Biochemist: What surface does the nanobody cover on our target, ribosomal RNA large subunit methyltransferase H from an Actinomycetes bacterium?

Structural biologist: A short helix, nearby loops and a little of a strand. Every structure and outcome here is a computed prediction, with no assay behind it.

Biochemist: The target reads: MRILLVAVGKVRPPYADDVDHYAKHLRPRATVEQVEVKDAAAAIARIPSGATVVQMDPTGVQMDSPTFAKFISDRQMEGKTVCFLIGGPNGIDYPAAQHKISFGVMTLPHQLARVVLLEQLLRAHAILAGEPYHR

The starting nanobody, numbered sequentially along its chain, reads: QVQLQESGGGLVQPGGSLRLSCAASGSTISGYIVGWYRQAPGKQREPVAISSNEGRTVYAEPVKGRFTISRDNAQNKVYLQMNSLKPEDTAVYYCWLRSLETNRESWGQGTQVTVSS

This is the structural model for those sequences.
């Protein structure tokens, strides 16, 4: 499956190291591209035609790791590109997002939210493959 | 299959106003997110204003407070009211639809807006 991650803003150390770590480990398991943009309008411009859009949002549907793995499995069966939108400090609101997902009720800094998404993508692929994931 | 035709572009002085219109045919726009994009010479096409089928709007930062998107589902039209125009608003403006059902995009041919003294 092809995953496009569109993030408003850049990651900086120390978050950049964690982003690189999880992206590296994801490479054998999925095609994941990352695009950094300056604002919400630029993020919307990068969404591919026909892609399923997932907005990362603390008000979205809360998912634990097994539920998120199921969500990824369902998207793999559809055969479409999945585009994740991650807002900057001011958030992002895309009216055509098919899904809004939250990994918890707490608000996370946007750089940490990006790290968490990459980690959960790696964990989801491990769950689907029946592989042990450390912890 | 939706076809889009823009109109209302032209030459205007800084501080002036224009209203762009987009006529849709081949389907009703009620099942679409609608919007306007623009492309200045040598730059990538960028979104300007987007309206959901439920009336939620998103504007690019440079145009907030100056531009207003609206839609008329009964006449199958999308509008962009552009006020307080600046030279940096000079671009080809494109009408854009995105299907809520399929996520596919449809584009108009574009209309030139030139803001010059």
């Amino acid at each position: 499956m092809r995953i496009l991650l569109v993030a408003v803003g850049k990651v900086r150390p120390p978050y950049a190291d964690d982003v690189d770590h999880y992206a590296k480990h994801l490479r054998p398991r999925a095609t994941v591209e990352q695009v950094e943009v300056k604002d919400a309008a630029a993020a919307i411009a990068r969404i591919p035609s026909g892609a399923t859009v997932v907005q990362m949002d603390p008000t979205g549907v809360q998912m634990d790791s097994p539920t998120f793995a199921k969500f990824i499995s369902d998207r793999q069966m559809e055969g479409k590109t999945v585009c994740f939108l991650i807002g900057g400090p001011n958030g992002i609101d895309y009216p055509a997002a098919q899904h809004k997902i939250s990994f918890g009720v707490m608000t996370l800094p946007h750089q940490l939210a990006r790290v968490v998404l990459l980690e959960q993508l790696l964990r989801a692929h491990a769950i689907l493959a029946g592989e042990p994931y450390h912890r | 299959q939706v076809q889009l035709q823009e109109s209302g572009g032209g030459l205007v002085q800084p501080g002036g106003s224009l209203r762009l219109s987009c006529a849709a045919s081949g389907s009703t726009i009620s099942g679409y997110i609608v919007g306007w994009y623009r492309q200045a010479p040598g730059k990538q096409r960028e979104p300007v204003a987007i309206s959901s089928n439920e009336g939620r709007t998103v504007y690019a930062e440079p145009v907030k407070g100056r531009f207003t998107i609206s839609r008329d589902n009964a006449q199958n039209k999308v509008y962009l009211q552009m006020n307080s125009l600046k030279p940096e608003d000079t671009a080809v403006y494109y009408c854009w639809l995105r299907s809520l059902e399929t996520n596919r995009e449809s584009w108009g041919q574009g209309t030139q807006v030139t803001v010059s003294s």

Each step mutates the template, the best design so far. What does V58T/N103G do?

Structural biologist: Binder Val58 is in CDR2 and Asn103 in CDR3, their contacts unknown because the starting nanobody cannot be placed reliably. The predicted effect is negative. The variant's placement is equally uncertain, leaving no contacts to explain why.

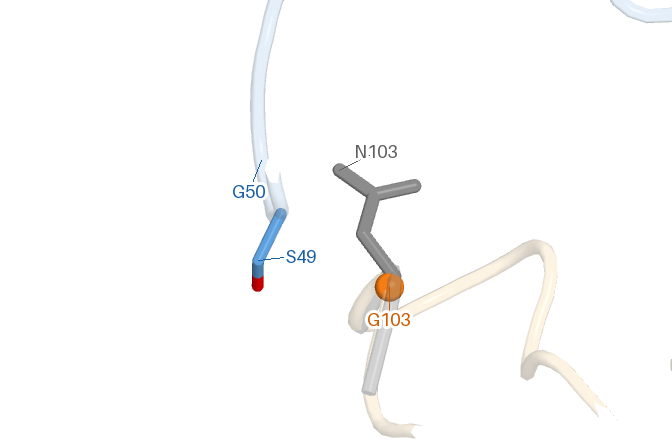
N103G near target Ser49 and Gly50, with the old binder laid onto the new pose; close-ups show old side chains gray, new ones orange and target residues blue. Each close-up shows one of several predicted models, with close polar atoms joined by dashes; only those that persist from model to model count as bonds in the text.

Biochemist: And T28S/E105D, in CDR1 and CDR3?

Structural biologist: Neither old residue has a known partner. The modelled interface improves greatly, and this becomes the template. Binder Asp105 rests against target Ser49 with a backbone hydrogen bond, while binder Ser28 makes no lasting contact. That bond may help seat CDR3, but the mutations share the credit.

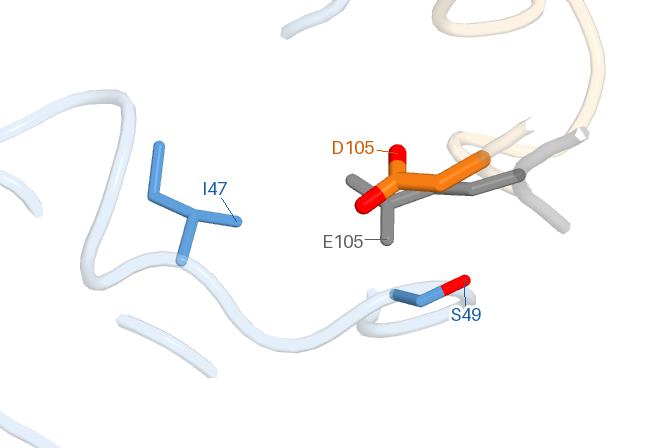
E105D beside target Ile47 and Ser49.

Biochemist: What about R104L?

Structural biologist: Binder Arg104, in CDR3, only grazes target Ser49 and Gly50. Predicted binding is essentially unchanged, so the template stays. Leucine lies against Gly50, suggesting that neither the charge nor this extra packing matters much.

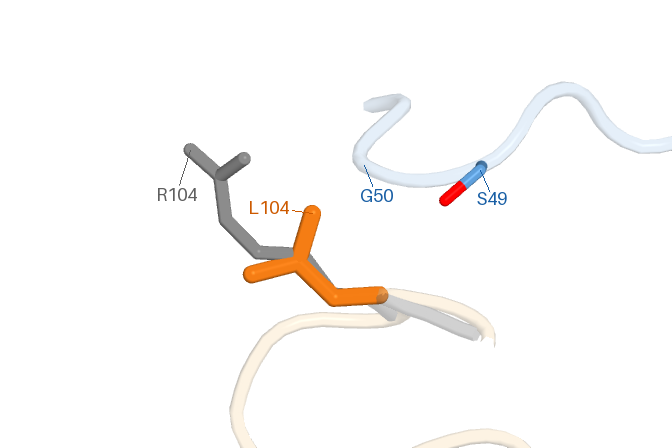
R104L beside target Ser49 and Gly50.

Biochemist: How does G55V/V58I fare in CDR2?

Structural biologist: Binder Gly55 has no steady partner, and Val58 meets Ala40 and Ala41 of the target helix. The pair is predicted to strengthen binding and is kept. Val55 stays clear, and Ile58 covers the same alanines. Binder Trp96 now reaches target Ile44, and binder Glu61 no longer sits near the like-charged target Asp39. Better packing and less repulsion could both contribute.

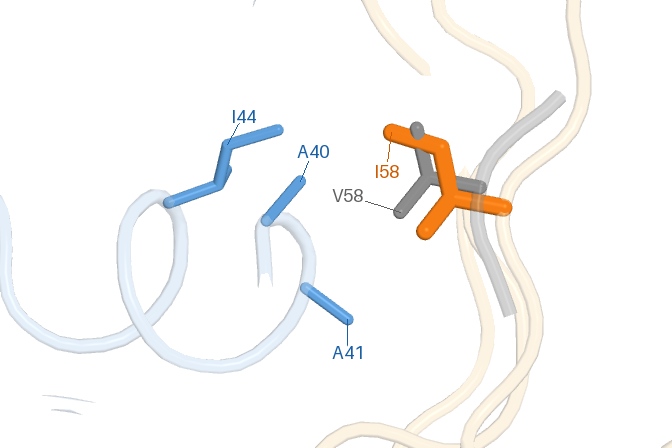
V58I with target Ala40, Ala41 and Ile44.

Biochemist: What happens with I33L/I50L?

Structural biologist: Binder Ile33, in CDR1, touches target Tyr94 and Pro95; Ile50, in CDR2, touches target Ala41 and Ile44. The modelled interface deteriorates. Leu50 retains its partners, but Leu33 loses Tyr94, and binder Trp96 loses Ile44. Leucine branches farther from the backbone, so shape probably matters as well as hydrophobicity.

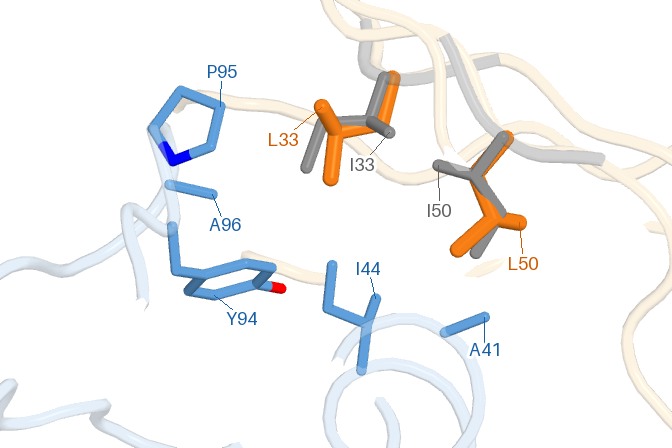
I33L/I50L with target Ala41, Ile44, Tyr94 and Pro95.

Biochemist: And N103I/D105S?

Structural biologist: Binder Asn103 nestles against target Gly50 and Tyr94. It pairs backbone to backbone with Gly50 and hydrogen-bonds to Tyr94, Gln98 and the backbones of Ala51 and Ala96. Binder Asp105 holds target Ser49. The predicted effect is strongly negative, with no dependable pose remaining. Isoleucine lacks asparagine's bonding amide, though the serine may also contribute.

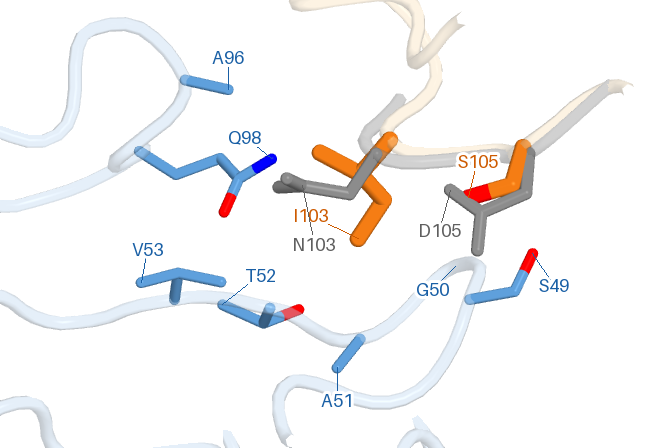
N103I/D105S laid onto the template's pose, near target Ser49, Gly50, Ala51 and Gln98.

Biochemist: What does N103M do alone?

Structural biologist: It replaces that same asparagine between the target's loops. This is predicted to weaken binding sharply, and the nanobody again has no reliable placement. Changing this position is therefore enough, probably because methionine cannot supply the amide's hydrogen bonds.

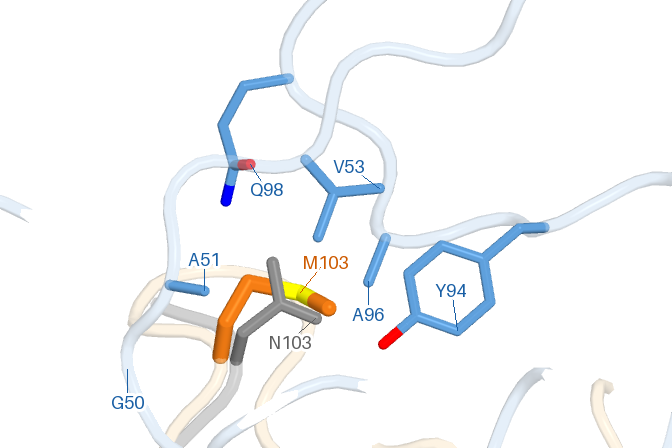
N103M laid onto the template's pose, near target Gly50, Ala51, Tyr94 and Gln98.

Biochemist: Where does S52L take us?

Structural biologist: Binder Ser52, in CDR2, lies against target Pro95. The modelled interface improves, giving a new template. Leucine keeps that partner, and its nonpolar side chain plausibly suits the proline ring better than a hydroxyl does. Binder Asn103 stops packing against target Tyr94 but retains their hydrogen bond.

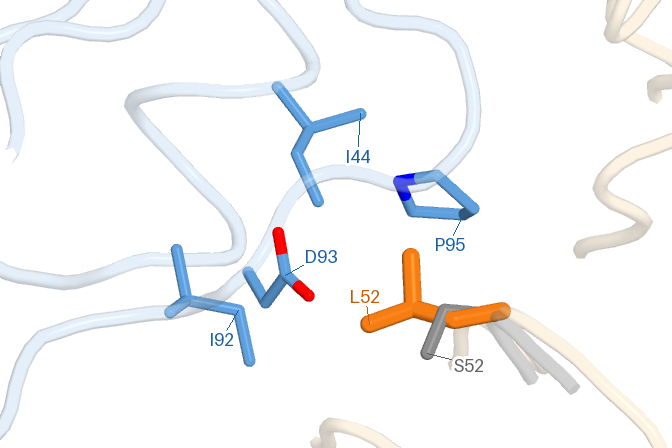
S52L with target Ile44, Ile92, Asp93 and Pro95.

Biochemist: How about T102H/N103T?

Structural biologist: Binder Thr102 brushes target Gly50, Ala51 and Gln98, beside Asn103's hydrogen-bond network. Predicted binding weakens greatly. His102 takes over the backbone bond to Gly50, while Thr103 merely skims Ser49 and Gly50. Binder Trp96, Arg98 and Glu101 lose contacts with target Ile44, Ile47 and Gln98, respectively. Binder Arg56 gains a salt bridge to target Asp93, and binder Glu61 a backbone bond to target Asp39, but these apparently cannot compensate.

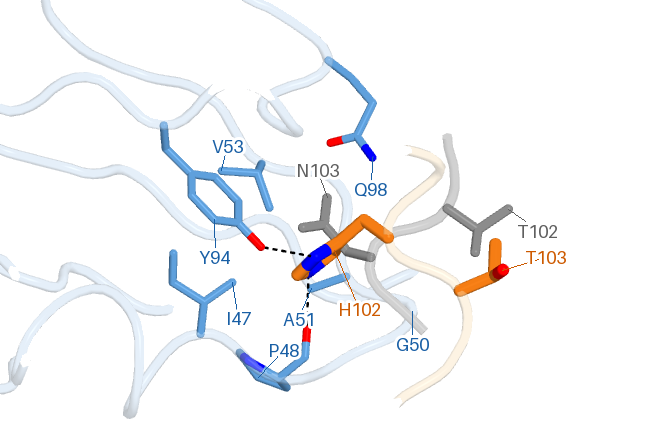
T102H/N103T with target Gly50, Ala51, Tyr94 and Gln98.

Biochemist: What if D105E restores the original glutamate?

Structural biologist: Binder Asp105 has its packing and backbone bond with target Ser49. The predicted effect is neutral, and aspartate stays. Glutamate keeps both interactions, although binder Ile58 loses target Ala40 and binder Asn103 its bond to target Ala51. Either acid seems acceptable now, so the earlier gain cannot simply be assigned to aspartate.

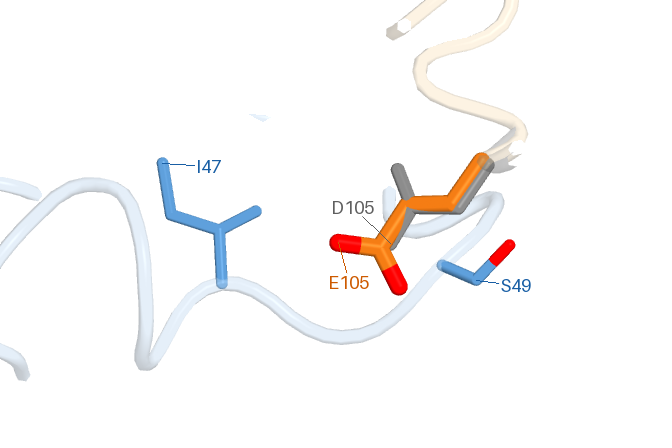
D105E beside target Ile47 and Ser49.

Biochemist: And E101Y/N103D?

Structural biologist: Binder Glu101 makes a backbone hydrogen bond with target Gln98, which Asn103 also engages. The modelled interface deteriorates severely, leaving no trustworthy pose. Aspartate has asparagine's shape but is charged and cannot donate side-chain hydrogen bonds to backbone carbonyls. That is a plausible cause, although the tyrosine's share is unknown.

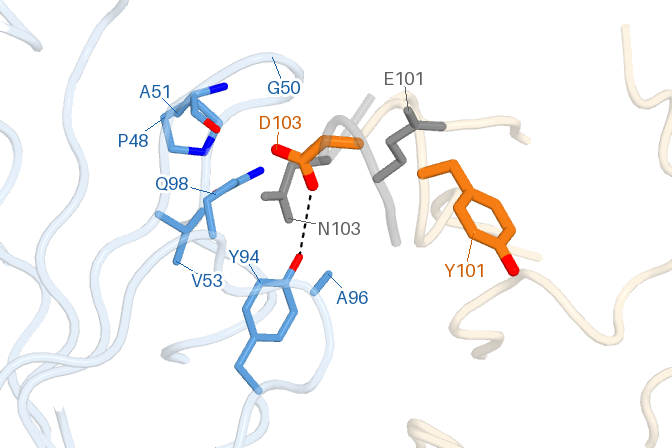
E101Y/N103D with target Gly50, Ala51, Ala96 and Gln98.

Biochemist: What comes of I58M/R104L?

Structural biologist: Binder Ile58 covers target Ala40 and Ala41, and Arg104 lightly touches target Ser49 and Gly50. Predicted binding holds about level, so neither mutation is kept. Met58 additionally reaches target Ile44 and Ile92, and Leu104 again meets Gly50. Wider contact need not mean a better fit.

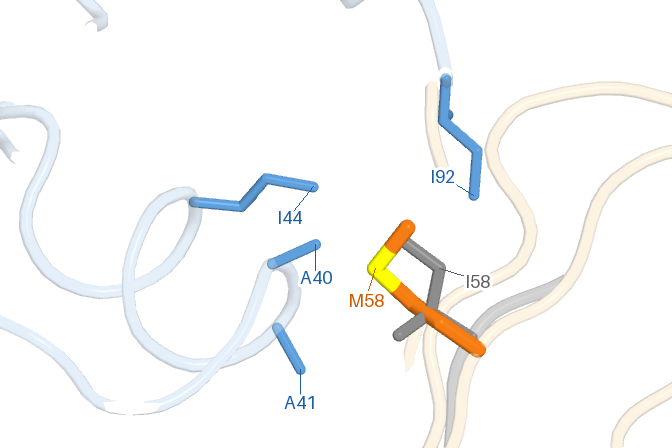
I58M with target Ala40, Ala41, Ile44 and Ile92.

Biochemist: And R56M, in CDR2?

Structural biologist: Binder Arg56 has only glancing contact with target Gly91 and Ile92. The modelled interface is about as good as before, and the template stands. Methionine grazes target Asp93, while binder Ile58 loses target Ala40. The positive charge appears dispensable.

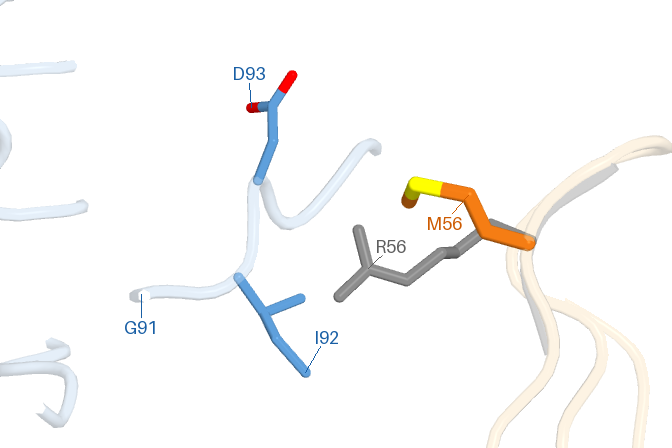
R56M near target Gly91, Ile92 and Asp93.

Biochemist: What about R56D/R98V?

Structural biologist: Alongside that peripheral Arg56, this replaces binder Arg98 in CDR3, which leans on target Ile47 and hydrogen-bonds to Tyr94 and the backbones of Ile44 and Ile47. The pair is predicted to weaken binding drastically, and the pose becomes uncertain. Valine lacks arginine's reach and side-chain donors, making it the likelier cause, but binder Asp56 might also repel target Asp93.

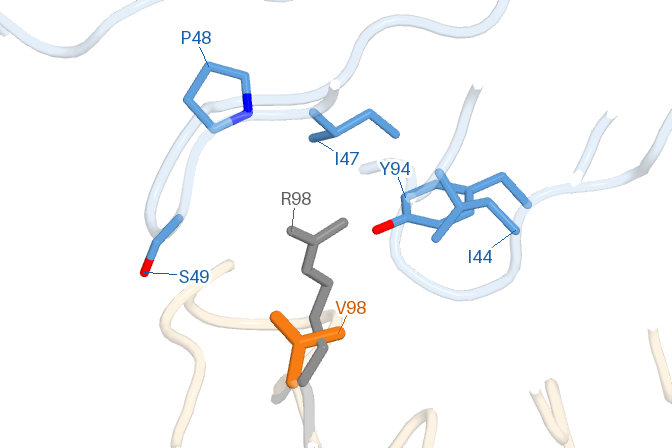
R98V laid onto the template's pose, near target Ile44, Ile47 and Tyr94.

Biochemist: How does I33M/I50P turn out?

Structural biologist: Binder Ile33 sits against target Tyr94 and Pro95, and Ile50 against target Ala41 and Ile44. The predicted effect is heavily negative. Both replacements keep those partners, but the pose shifts and binder Leu100 loses target Ala96. Proline may distort the nanobody's strand, or methionine may fit less snugly; the step cannot separate them.

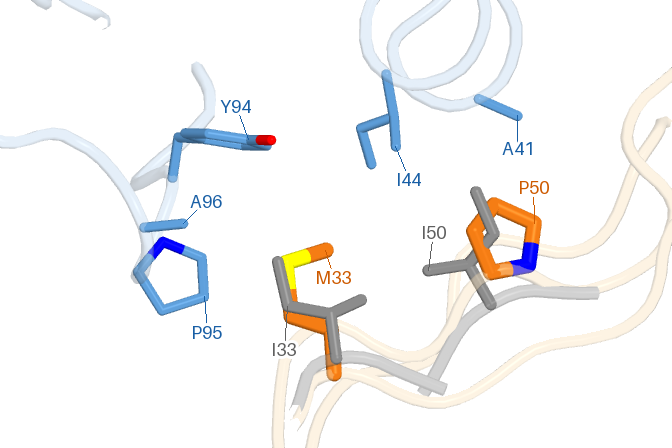
I33M/I50P with target Ala41, Ile44, Tyr94 and Pro95.

Biochemist: And E101G/N103L?

Structural biologist: Binder Glu101 bonds to target Gln98, while Asn103 bridges the target's loops. The modelled interface deteriorates badly, with no convincing placement left. Leucine approximates asparagine's size without its polar groups, again pointing to lost hydrogen bonds, though glycine could also loosen CDR3.

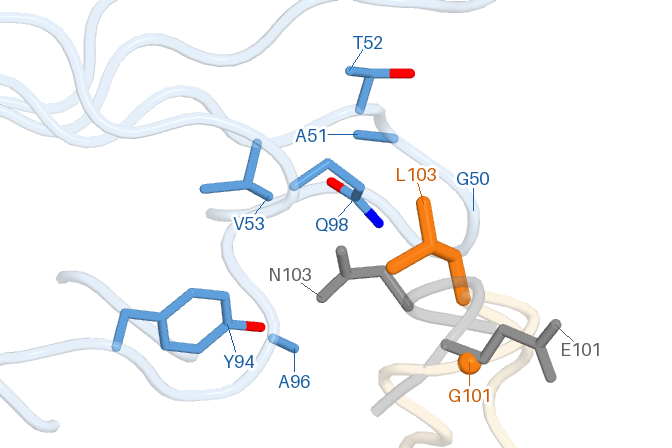
E101G/N103L laid onto the template's pose, near target Gly50, Ala51, Ala96 and Gln98.

Biochemist: Which design comes out best?

Structural biologist: The template carrying T28S/S52L/G55V/V58I/E105D. It has a confidently modelled interface and is predicted to bind far better than the start.

Its sequence is: QVQLQESGGGLVQPGGSLRLSCAASGSSISGYIVGWYRQAPGKQREPVAISLNEVRTIYAEPVKGRFTISRDNAQNKVYLQMNSLKPEDTAVYYCWLRSLETNRDSWGQGTQVTVSS

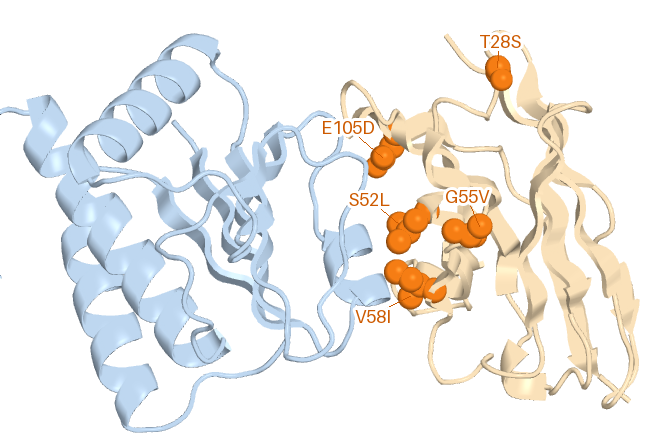
The final complex, with the target pale blue, the binder pale orange and side chains differing from the start as orange spheres.

Biochemist: So what does this target want from a binder?

Structural biologist: The predictions favor a polar CDR3 anchor beside well-fitted hydrophobic packing. Binder Asn103 links the target's loops around Gly50 and Ala96; every replacement tried fares worse, though only methionine is tested alone. Binder Arg98 offers long-reaching donors to the target backbone at Ile44 and Ile47. Binder Glu101 and Asp105 add backbone bonds with target Gln98 and Ser49, and either acid serves at 105.

For packing, they favor binder Ile33, Leu52 and Leu100 around target Pro95, with binder Ile50, Ile58 and Trp96 on the target helix, supported by the framework's Tyr37 and Pro47. Binder positions 56 and 104 tolerate the nonpolar replacements tried individually, without benefit. The predictions argue against removing the amide at 103, combining an acid at 56 with valine at 98, or reshaping the isoleucines at 33 and 50 together.